Swapping side chains in a minibinder against a double zinc ribbon protein

The target was a double zinc ribbon protein from Eubacteriales.

Target sequence: MNNIKNAINKSKEKVENIREINKLNKIINKAQNDKLKIFINAGMYIYEKVRKDEIVEKDLVELFKNIPEIDKTIYESTMEVSNIESKKEKICECGNVLDVDSNFCCKCGKKIEENKDTIKCEFCLSDIDYDSNFCGCCGKKIIKNV

Starting binder sequence: NPNAAANPADIIFVQTAARLLIAFIQWRRAQRRRNGDRDDRREDRRLARLERRAERLERRLDRMLRRGGTEEQVEEVRRAVQRIFDQG

This is the structural model for those sequences.
Amino acid sequence: MNNIKNAINKSKEKVENIREINKLNKIINKAQNDKLKIFINAGMYIYEKVRKDEIVEKDLVELFKNIPEIDKTIYESTMEVSNIESKKEKICECGNVLDVDSNFCCKCGKKIEENKDTIKCEFCLSDIDYDSNFCGCCGKKIIKNV
Amino acid sequence: NPNAAANPADIIFVQTAARLLIAFIQWRRAQRRRNGDRDDRREDRRLARLERRAERLERRLDRMLRRGGTEEQVEEVRRAVQRIFDQG
Repeated sequence: MNNIKNAINKSKEKVENIREINKLNKIINKAQNDKLKIFINAGMYIYEKVRKDEIVEKDLVELFKNIPEIDKTIYESTMEVSNIESKKEKICECGNVLDVDSNFCCKCGKKIEENKDTIKCEFCLSDIDYDSNFCGCCGKKIIKNV
Repeated sequence: NPNAAANPADIIFVQTAARLLIAFIQWRRAQRRRNGDRDDRREDRRLARLERRAERLERRLDRMLRRGGTEEQVEEVRRAVQRIFDQG
């Protein structure tokens, strides 16, 4: 009888230990998640201040120095995706369906005109729409003398 | 002026915040799935709703970047992203 009672007590103690470990792991995970949220918010807050010239500390400015180039990549790639998605099959006046990059209709021979109105950003040299008020790559305001 | 055209760099900043939020929620959901707890399933459904909200905000920002938006529209989305961060 004592050996059976000792085995039952050992099993109860093992179950209680597993439950406590699981409880402690939940506490640890929550604390780690709360800490990660603080780090994420701090990074976004500091960068927002750096890019607006509200924080000028040399080491903080250096930490984020590559973001303007990354933002340029994001903007240019986003605009190219939009351009690709907006392309439609062209139909010649003769009714022939044209390839997007065709210079001539292969059926009737009529020349196909393109319209490419872009300007260079003075700051990052990216191609942008001629009527843009801001460069989508670097965020600088576009000054037009016309 | 809240009706002024938003600077694309401001839109991209908020878009990055939304993507970080989505990645953070997805990481939390993956971690909780390993546990299989009944309480974890209810919390996972809550996180799934937050993830879908963050994804809708990110798509709205993508449309604003492509087609333009106002400073007030960007600020509305910024506040909504922050509220999801606070809840997650």

All structures and binding effects described here, however plausible, were predicted rather than measured.

The first variant made the swaps N7Q+D40A in the starting binder. N7, in a loop, lay against target F134 and G139 and hydrogen bonded to the G139 backbone, while D40, in helix 2, had no stable partner. Predicted affinity was essentially unchanged, so the starting binder remained the parent sequence, the best design so far and the basis for further swaps. The longer Q7 only grazed target G136, suggesting that the lost loop contacts had contributed little.

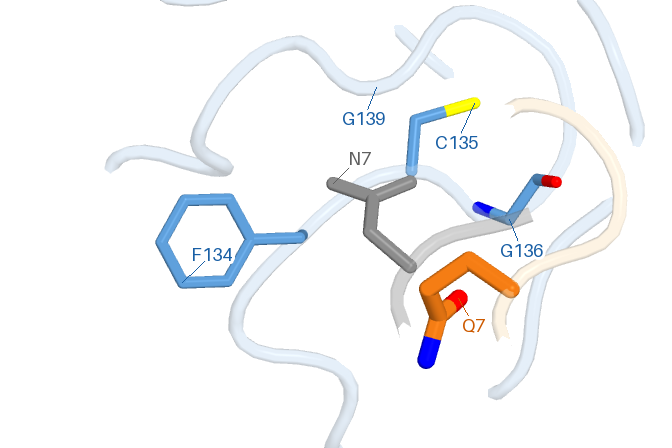
N7Q near target F134, C135, G136 and G139, with the old side chain in gray, the new one in orange and target residues in blue. The close-ups each come from a single predicted structure, whose polar contacts are dashed; the text counts only contacts that most of the models share.

Next came A17W+F85W. Binder A17, in helix 1, scarcely reached target M44, and binder F85, in helix 3, rested on target I40. The modelled interaction got stronger, and this variant became the parent sequence. W17 packed against M44 and hydrogen bonded to target N41, while W85 covered target K37, I40 and N41 and made a backbone hydrogen bond with K37. Tryptophan offers a broad ring and a hydrogen bond donor, which probably suited this partly greasy, partly polar patch, though the credit could not be divided between the swaps.

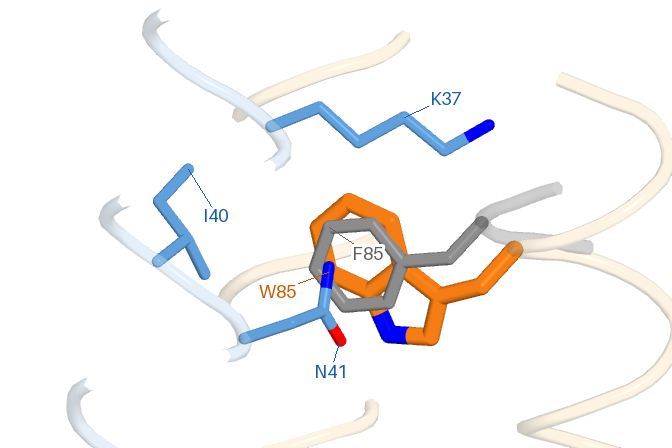
F85W beside target K37, I40 and N41.

In I12F+W85K, the binder gave up a helix 1 isoleucine nestled against target D71, I74 and Y75, along with the tryptophan on target K37, I40 and N41. Predicted affinity fell sharply. F12 kept the same neighbors, but K85 left I40, and binder W17 lost its hydrogen bond. Replacing a large ring with a positive charge near the target's K37 was a plausible cause, although the bulkier F12 may also have hurt.

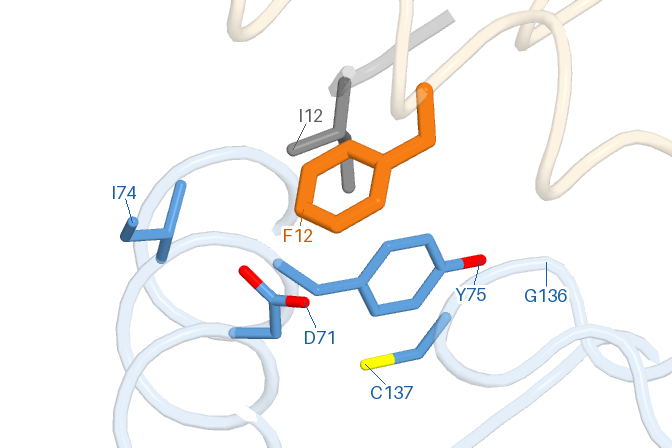
I12F with target D71, I74, Y75, G136 and C137.

F13D+L65M altered two hydrophobic binder residues: F13 in helix 1, which sat on target M44, Y47 and E48, and L65 in helix 2, which met target Y75 and T78. The result was a far poorer predicted binder. D13 formed salt bridges with target R51 and K52, but lost Y47 and brought its negative charge close to E48. M65 lay on target F134 instead, and binder P8 and I12 also came off Y75. The new charge pairs apparently could not make up for the lost packing.

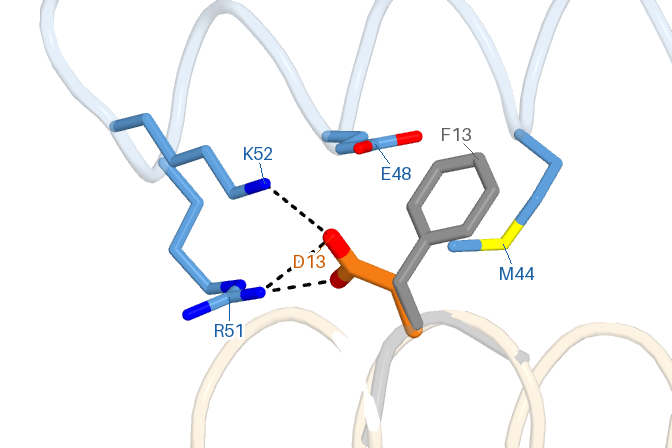
F13D among target M44, E48, R51 and K52, with the old binder overlaid on the new pose.

The next variant was N7S+R28Q+G88V. Binder N7 still touched target F134 and G139, while R28 in helix 1 and the terminal G88 brushed target N33 and K37, respectively. By the model, this variant was more likely to bind, and it took over as the parent sequence. Binder Q28 and W27 both gained hydrogen bonds to N33, and binder D40 found a salt bridge with target K26. Since S7 and V88 made only glancing contact, the amide pairing at N33 was an appealing explanation, but no swap was tested alone.

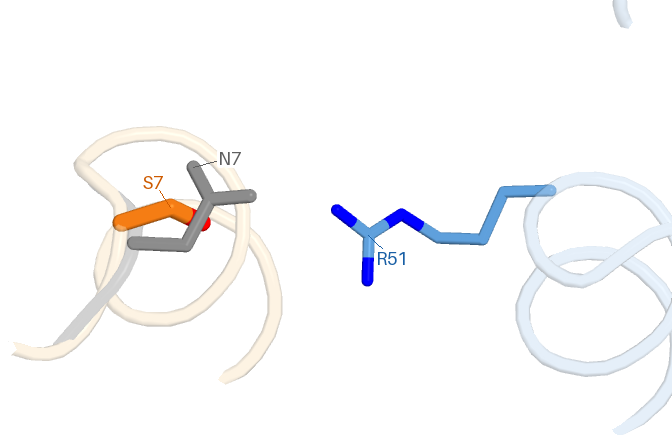
N7S near target R51, with the old binder superimposed on the new pose.

E43Q+E71R replaced glutamates in binder helices 2 and 3, neither of which had lasting contact with the target. The modelled interaction held steady, and the parent sequence was kept. The new residues found no partners either, so making the binder more positive at these sites seemed to matter little.

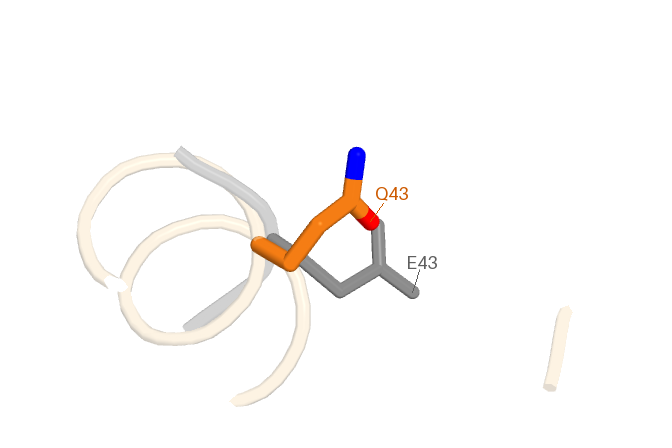
E43Q, with no target residue close enough to draw.

With E76Y+R83D, both swaps fell on helix 3 residues that did not engage the target. This variant was about as likely to bind, by the model, and was not carried forward. The pose shifted, but Y76 and D83 stayed out of the interface, where an added ring or a reversed charge presumably had little to act on.

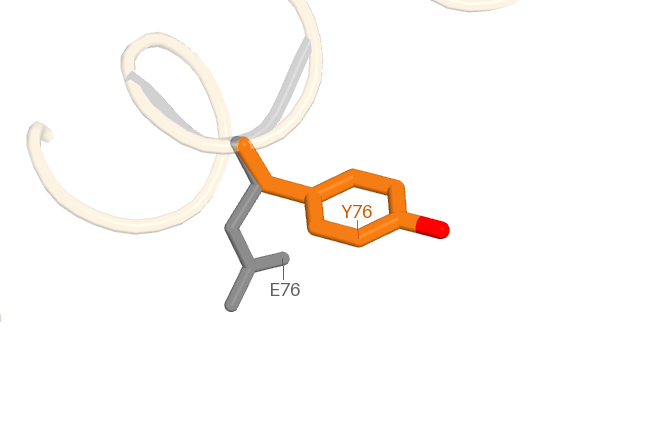
E76Y, with the old binder overlaid on the new pose and no target residue within drawing range.

I12N+F24L+L65K involved binder I12, on target D71, I74 and Y75; F24 in helix 1, on target N33, L36 and K37; and L65, on target Y75 and T78. It was expected to be a much weaker binder. The model could not place it reliably, so there were no new contacts to interpret. Putting polar side chains at two positions that had covered Y75, while shrinking F24, probably removed too much hydrophobic surface.

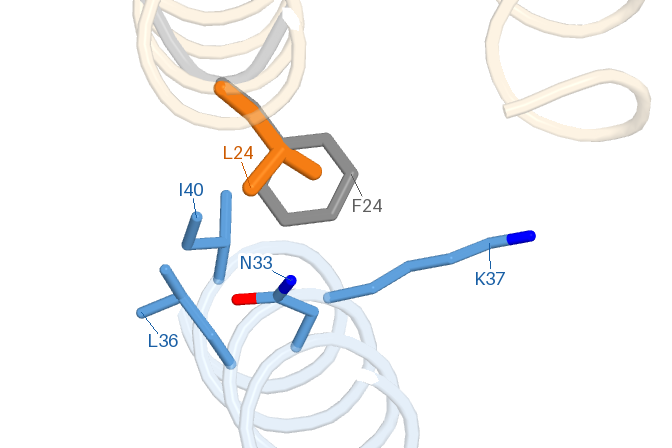
F24L with target N33, L36, K37 and I40, the variant placed on the earlier design's pose.

W17A+Q28R returned two binder positions to their starting residues. W17 had touched target M44 and hydrogen bonded to N41, and Q28 had hydrogen bonded to target N33. Predicted affinity fell. A17 hardly reached M44, R28 touched N33 without the hydrogen bond, and binder D40 lost its salt bridge. This was consistent with the earlier gains, without showing which reversal cost more.

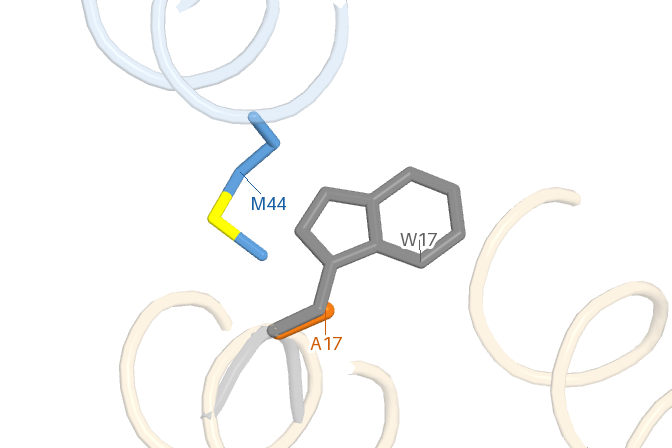
W17A beside target M44, with the old binder overlaid on the new pose.

Both swaps in Q15E+W27L lay in helix 1, where Q15 skimmed target I74 and W27 hydrogen bonded to target N33. This was a better predicted binder and became the parent sequence. E15 had no consistent partner, and L27 only grazed target N33 and L36. The contacts did not explain the gain.

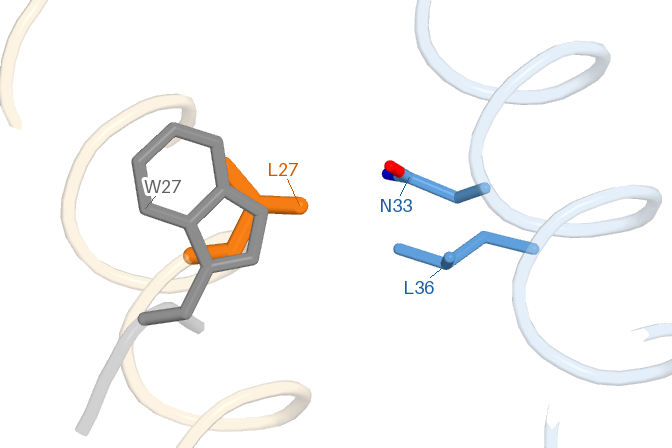
W27L next to target N33 and L36.

F13L+F24L+R67N exchanged the binder's phenylalanines on target M44, Y47 and E48 and on target N33, L36 and K37, plus a helix 2 arginine with no regular partner. The modelled interaction weakened. In a shifted pose, L13 kept its neighbors, L24 lost N33, N67 brushed target G136, and binder L20 came away from M44. Leucine may have been too small to fill the space that the rings had occupied.

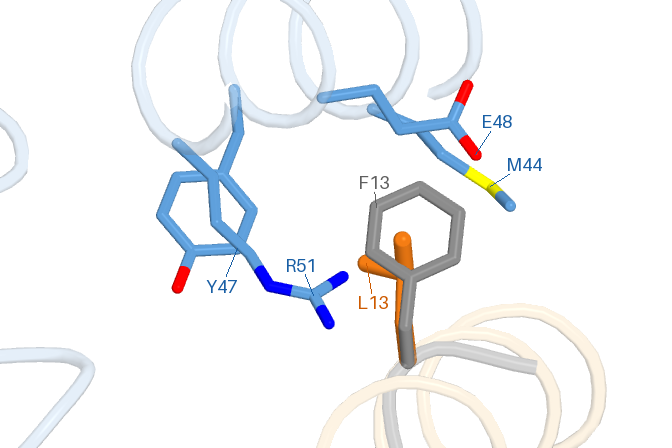
F13L with target M44, Y47, E48 and R51.

F13L+Q28R paired the same swap over target M44, Y47 and E48 with a change at binder Q28, by now only lightly touching target N33. The model rated this variant less likely to bind. R28 settled against N33 and L13 retained its partners, but binder L20 again lost M44. That repeated loss hinted that F13 supported the packing around it, though Q28R had also appeared in an earlier decline.

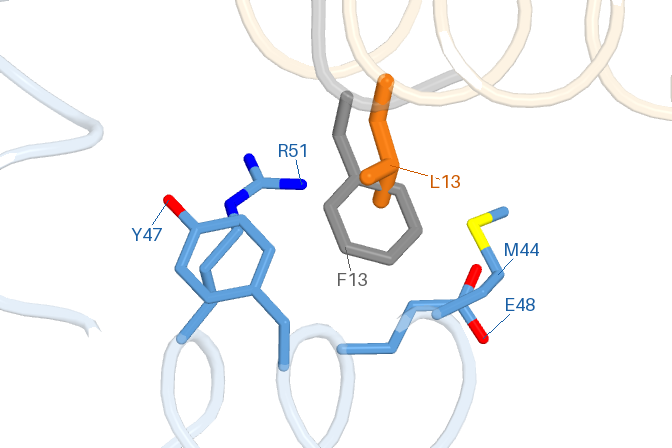
F13L facing target M44, Y47, E48 and R51.

Then came I12T+Q31H+D40Y. Binder I12 lay on target D71, I74 and Y75, Q31 in helix 1 touched target N29 and hydrogen bonded to N33, and D40 paired with target K26. There was a large fall in predicted affinity. T12 hydrogen bonded to D71 but gave up the hydrophobic contacts, while H31 and Y40 held nothing steadily. Binder N35 also left K26. Loosening both ends of the interface together may explain the size of the drop.

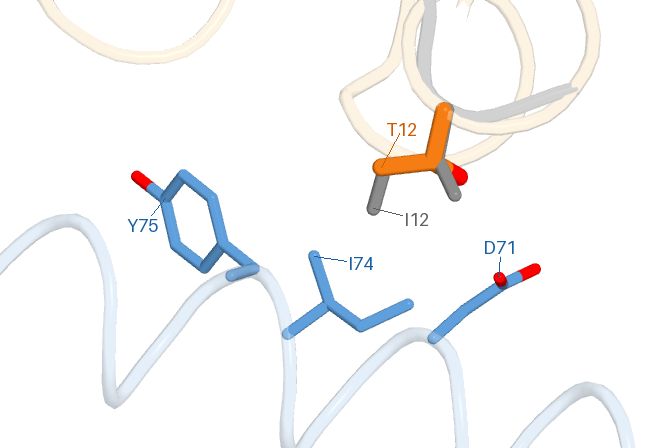
I12T alongside target D71, I74 and Y75.

N35W+L65V enlarged a binder loop residue resting on target K26 and shortened the leucine on target Y75 and T78. Predicted affinity stayed about level, leaving the parent sequence in place. W35 reached target N29 as well as K26, and V65 kept both partners. A smaller branched hydrophobic residue seemed acceptable at position 65, unless the two swaps offset each other.

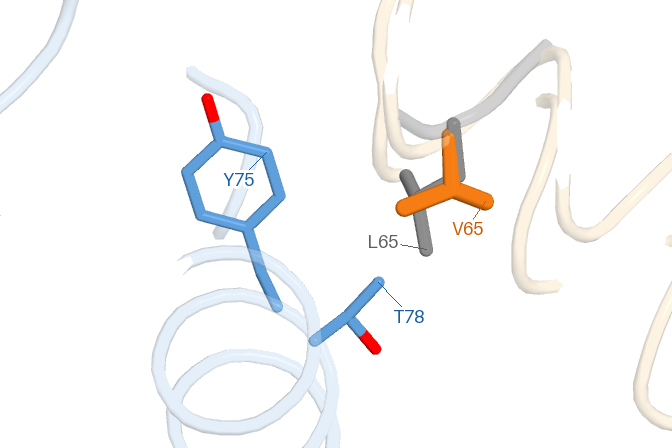
L65V by target Y75 and T78, with the old binder superimposed on the new pose.

In A9G+R78Q, the helix 1 alanine had been just within reach of target R51, and the helix 3 arginine had formed a salt bridge with target E48. The variant was neither a better nor a poorer predicted binder, and was set aside. G9 still skimmed R51, while Q78 made only faint contact with E48. That salt bridge appeared dispensable, as charge pairs often are when water competes for them.

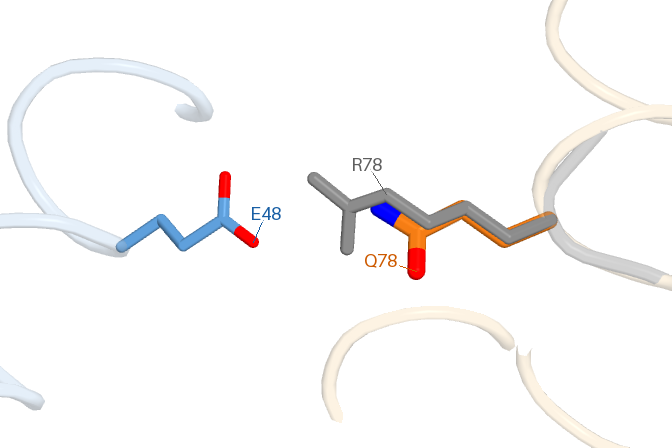
R78Q near target E48, with the old binder overlaid on the new pose.

F24Q+D40E changed the binder's ring on target N33, L36 and K37 and lengthened the acid paired with target K26. A weaker binder was expected from this combination. E40 preserved the salt bridge, although binder N35 slipped off K26. Q24 hydrogen bonded to the N33 backbone but lost the ring's packing, which was the likelier source of the decline.

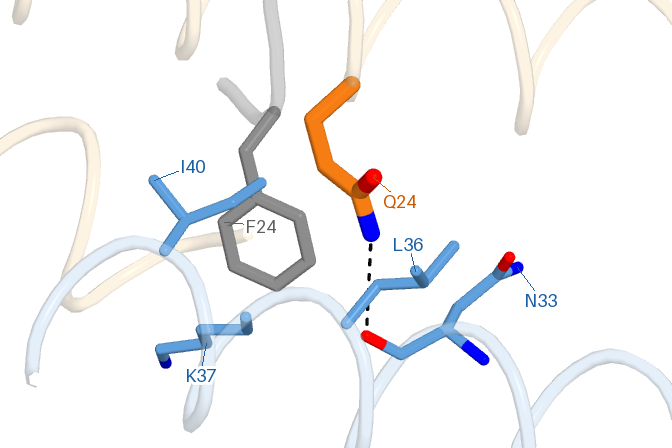
F24Q among target N33, L36, K37 and I40.

E55R+L65N+R67N put three swaps in helix 2. Of the old residues, only L65 had steady partners, target Y75 and T78. Predicted affinity dropped. R55 and N67 stayed clear of the target, while N65 left Y75 and merely brushed target T78 and M79. Together with the valine, methionine and lysine variants, this suggested a preference for a branched hydrophobic side chain at position 65.

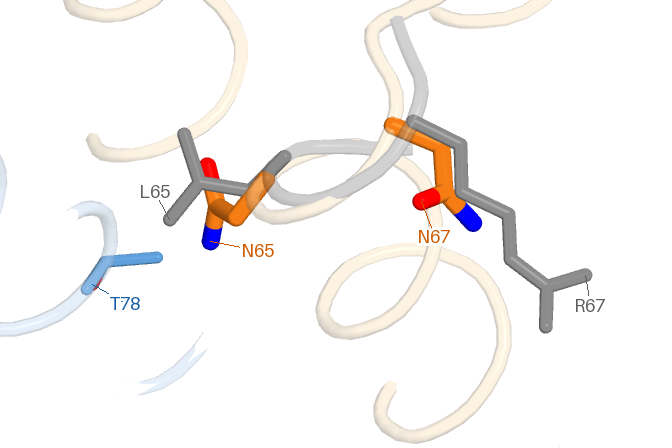
L65N and R67N with target T78, the old binder superimposed on the new pose.

F13W+W17A enlarged the binder's ring on target M44, Y47 and E48 and removed the one on target N41 and M44. The modelled interaction got weaker. W13 kept the old partners, reached target R51 and hydrogen bonded to E48, while A17 touched M44 but could not bond to N41. Both variants carrying W17A had lost ground, pointing to a useful role for W17, although a poor fit of W13 could not be excluded.

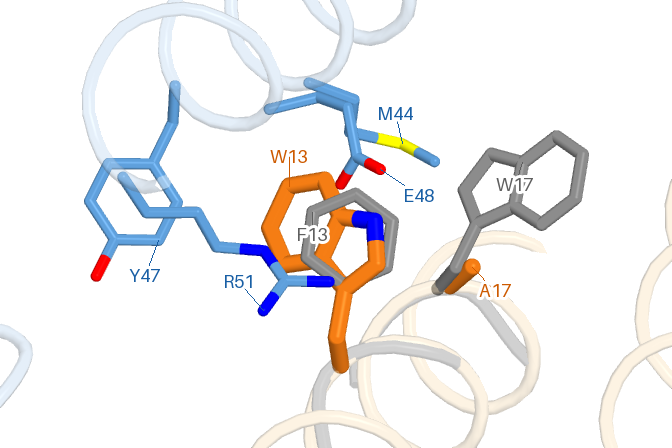
F13W and W17A with target M44, Y47, E48 and R51, the old binder overlaid on the new pose.

The best design overall was the parent sequence carrying N7S+Q15E+A17W+W27L+R28Q+F85W+G88V. It was a far better predicted binder than the start, with a confidently modelled interface.

Final binder sequence: NPNAAASPADIIFVETWARLLIAFIQLQRAQRRRNGDRDDRREDRRLARLERRAERLERRLDRMLRRGGTEEQVEEVRRAVQRIWDQV

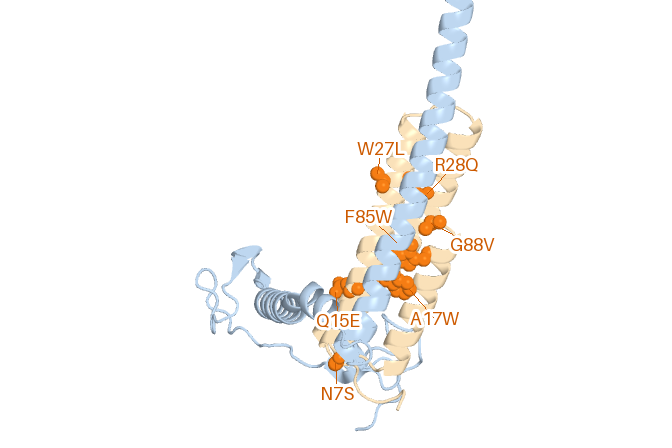
The whole final complex, with the target in pale blue, the binder in pale orange and side chains that differ from the start as orange spheres.

Against this target, the predictions favored broad hydrophobic coverage of the helical surface. At its center, they favored tryptophans at binder positions 17 and 85, the first on target N41 and M44 and the second on target K37 and I40, with binder L20 also covering I40 and M44. Phenylalanine suited position 13, over target M44, Y47 and E48, and position 24, over target N33, L36 and K37. Around target Y75, the preference was for branched hydrophobic residues: isoleucine at binder position 12 and leucine, or perhaps valine, at 65. Because swaps always came in groups, these preferences remained inferences.

Polar contacts completed the favored design, including the amide of binder Q31 on target N33 and the acids D37 and D40 on target K26. Binder D10, R66 and R78 paired with target R51, E85 and E48, respectively, though the last pair seemed optional. The predictions argued against shrinking the central aromatic residues, placing like charges beside target K37 or E48, and trading hydrophobic packing at binder positions 12, 13, 24, 65 or 85 for a polar side chain, even one that gained a hydrogen bond or salt bridge.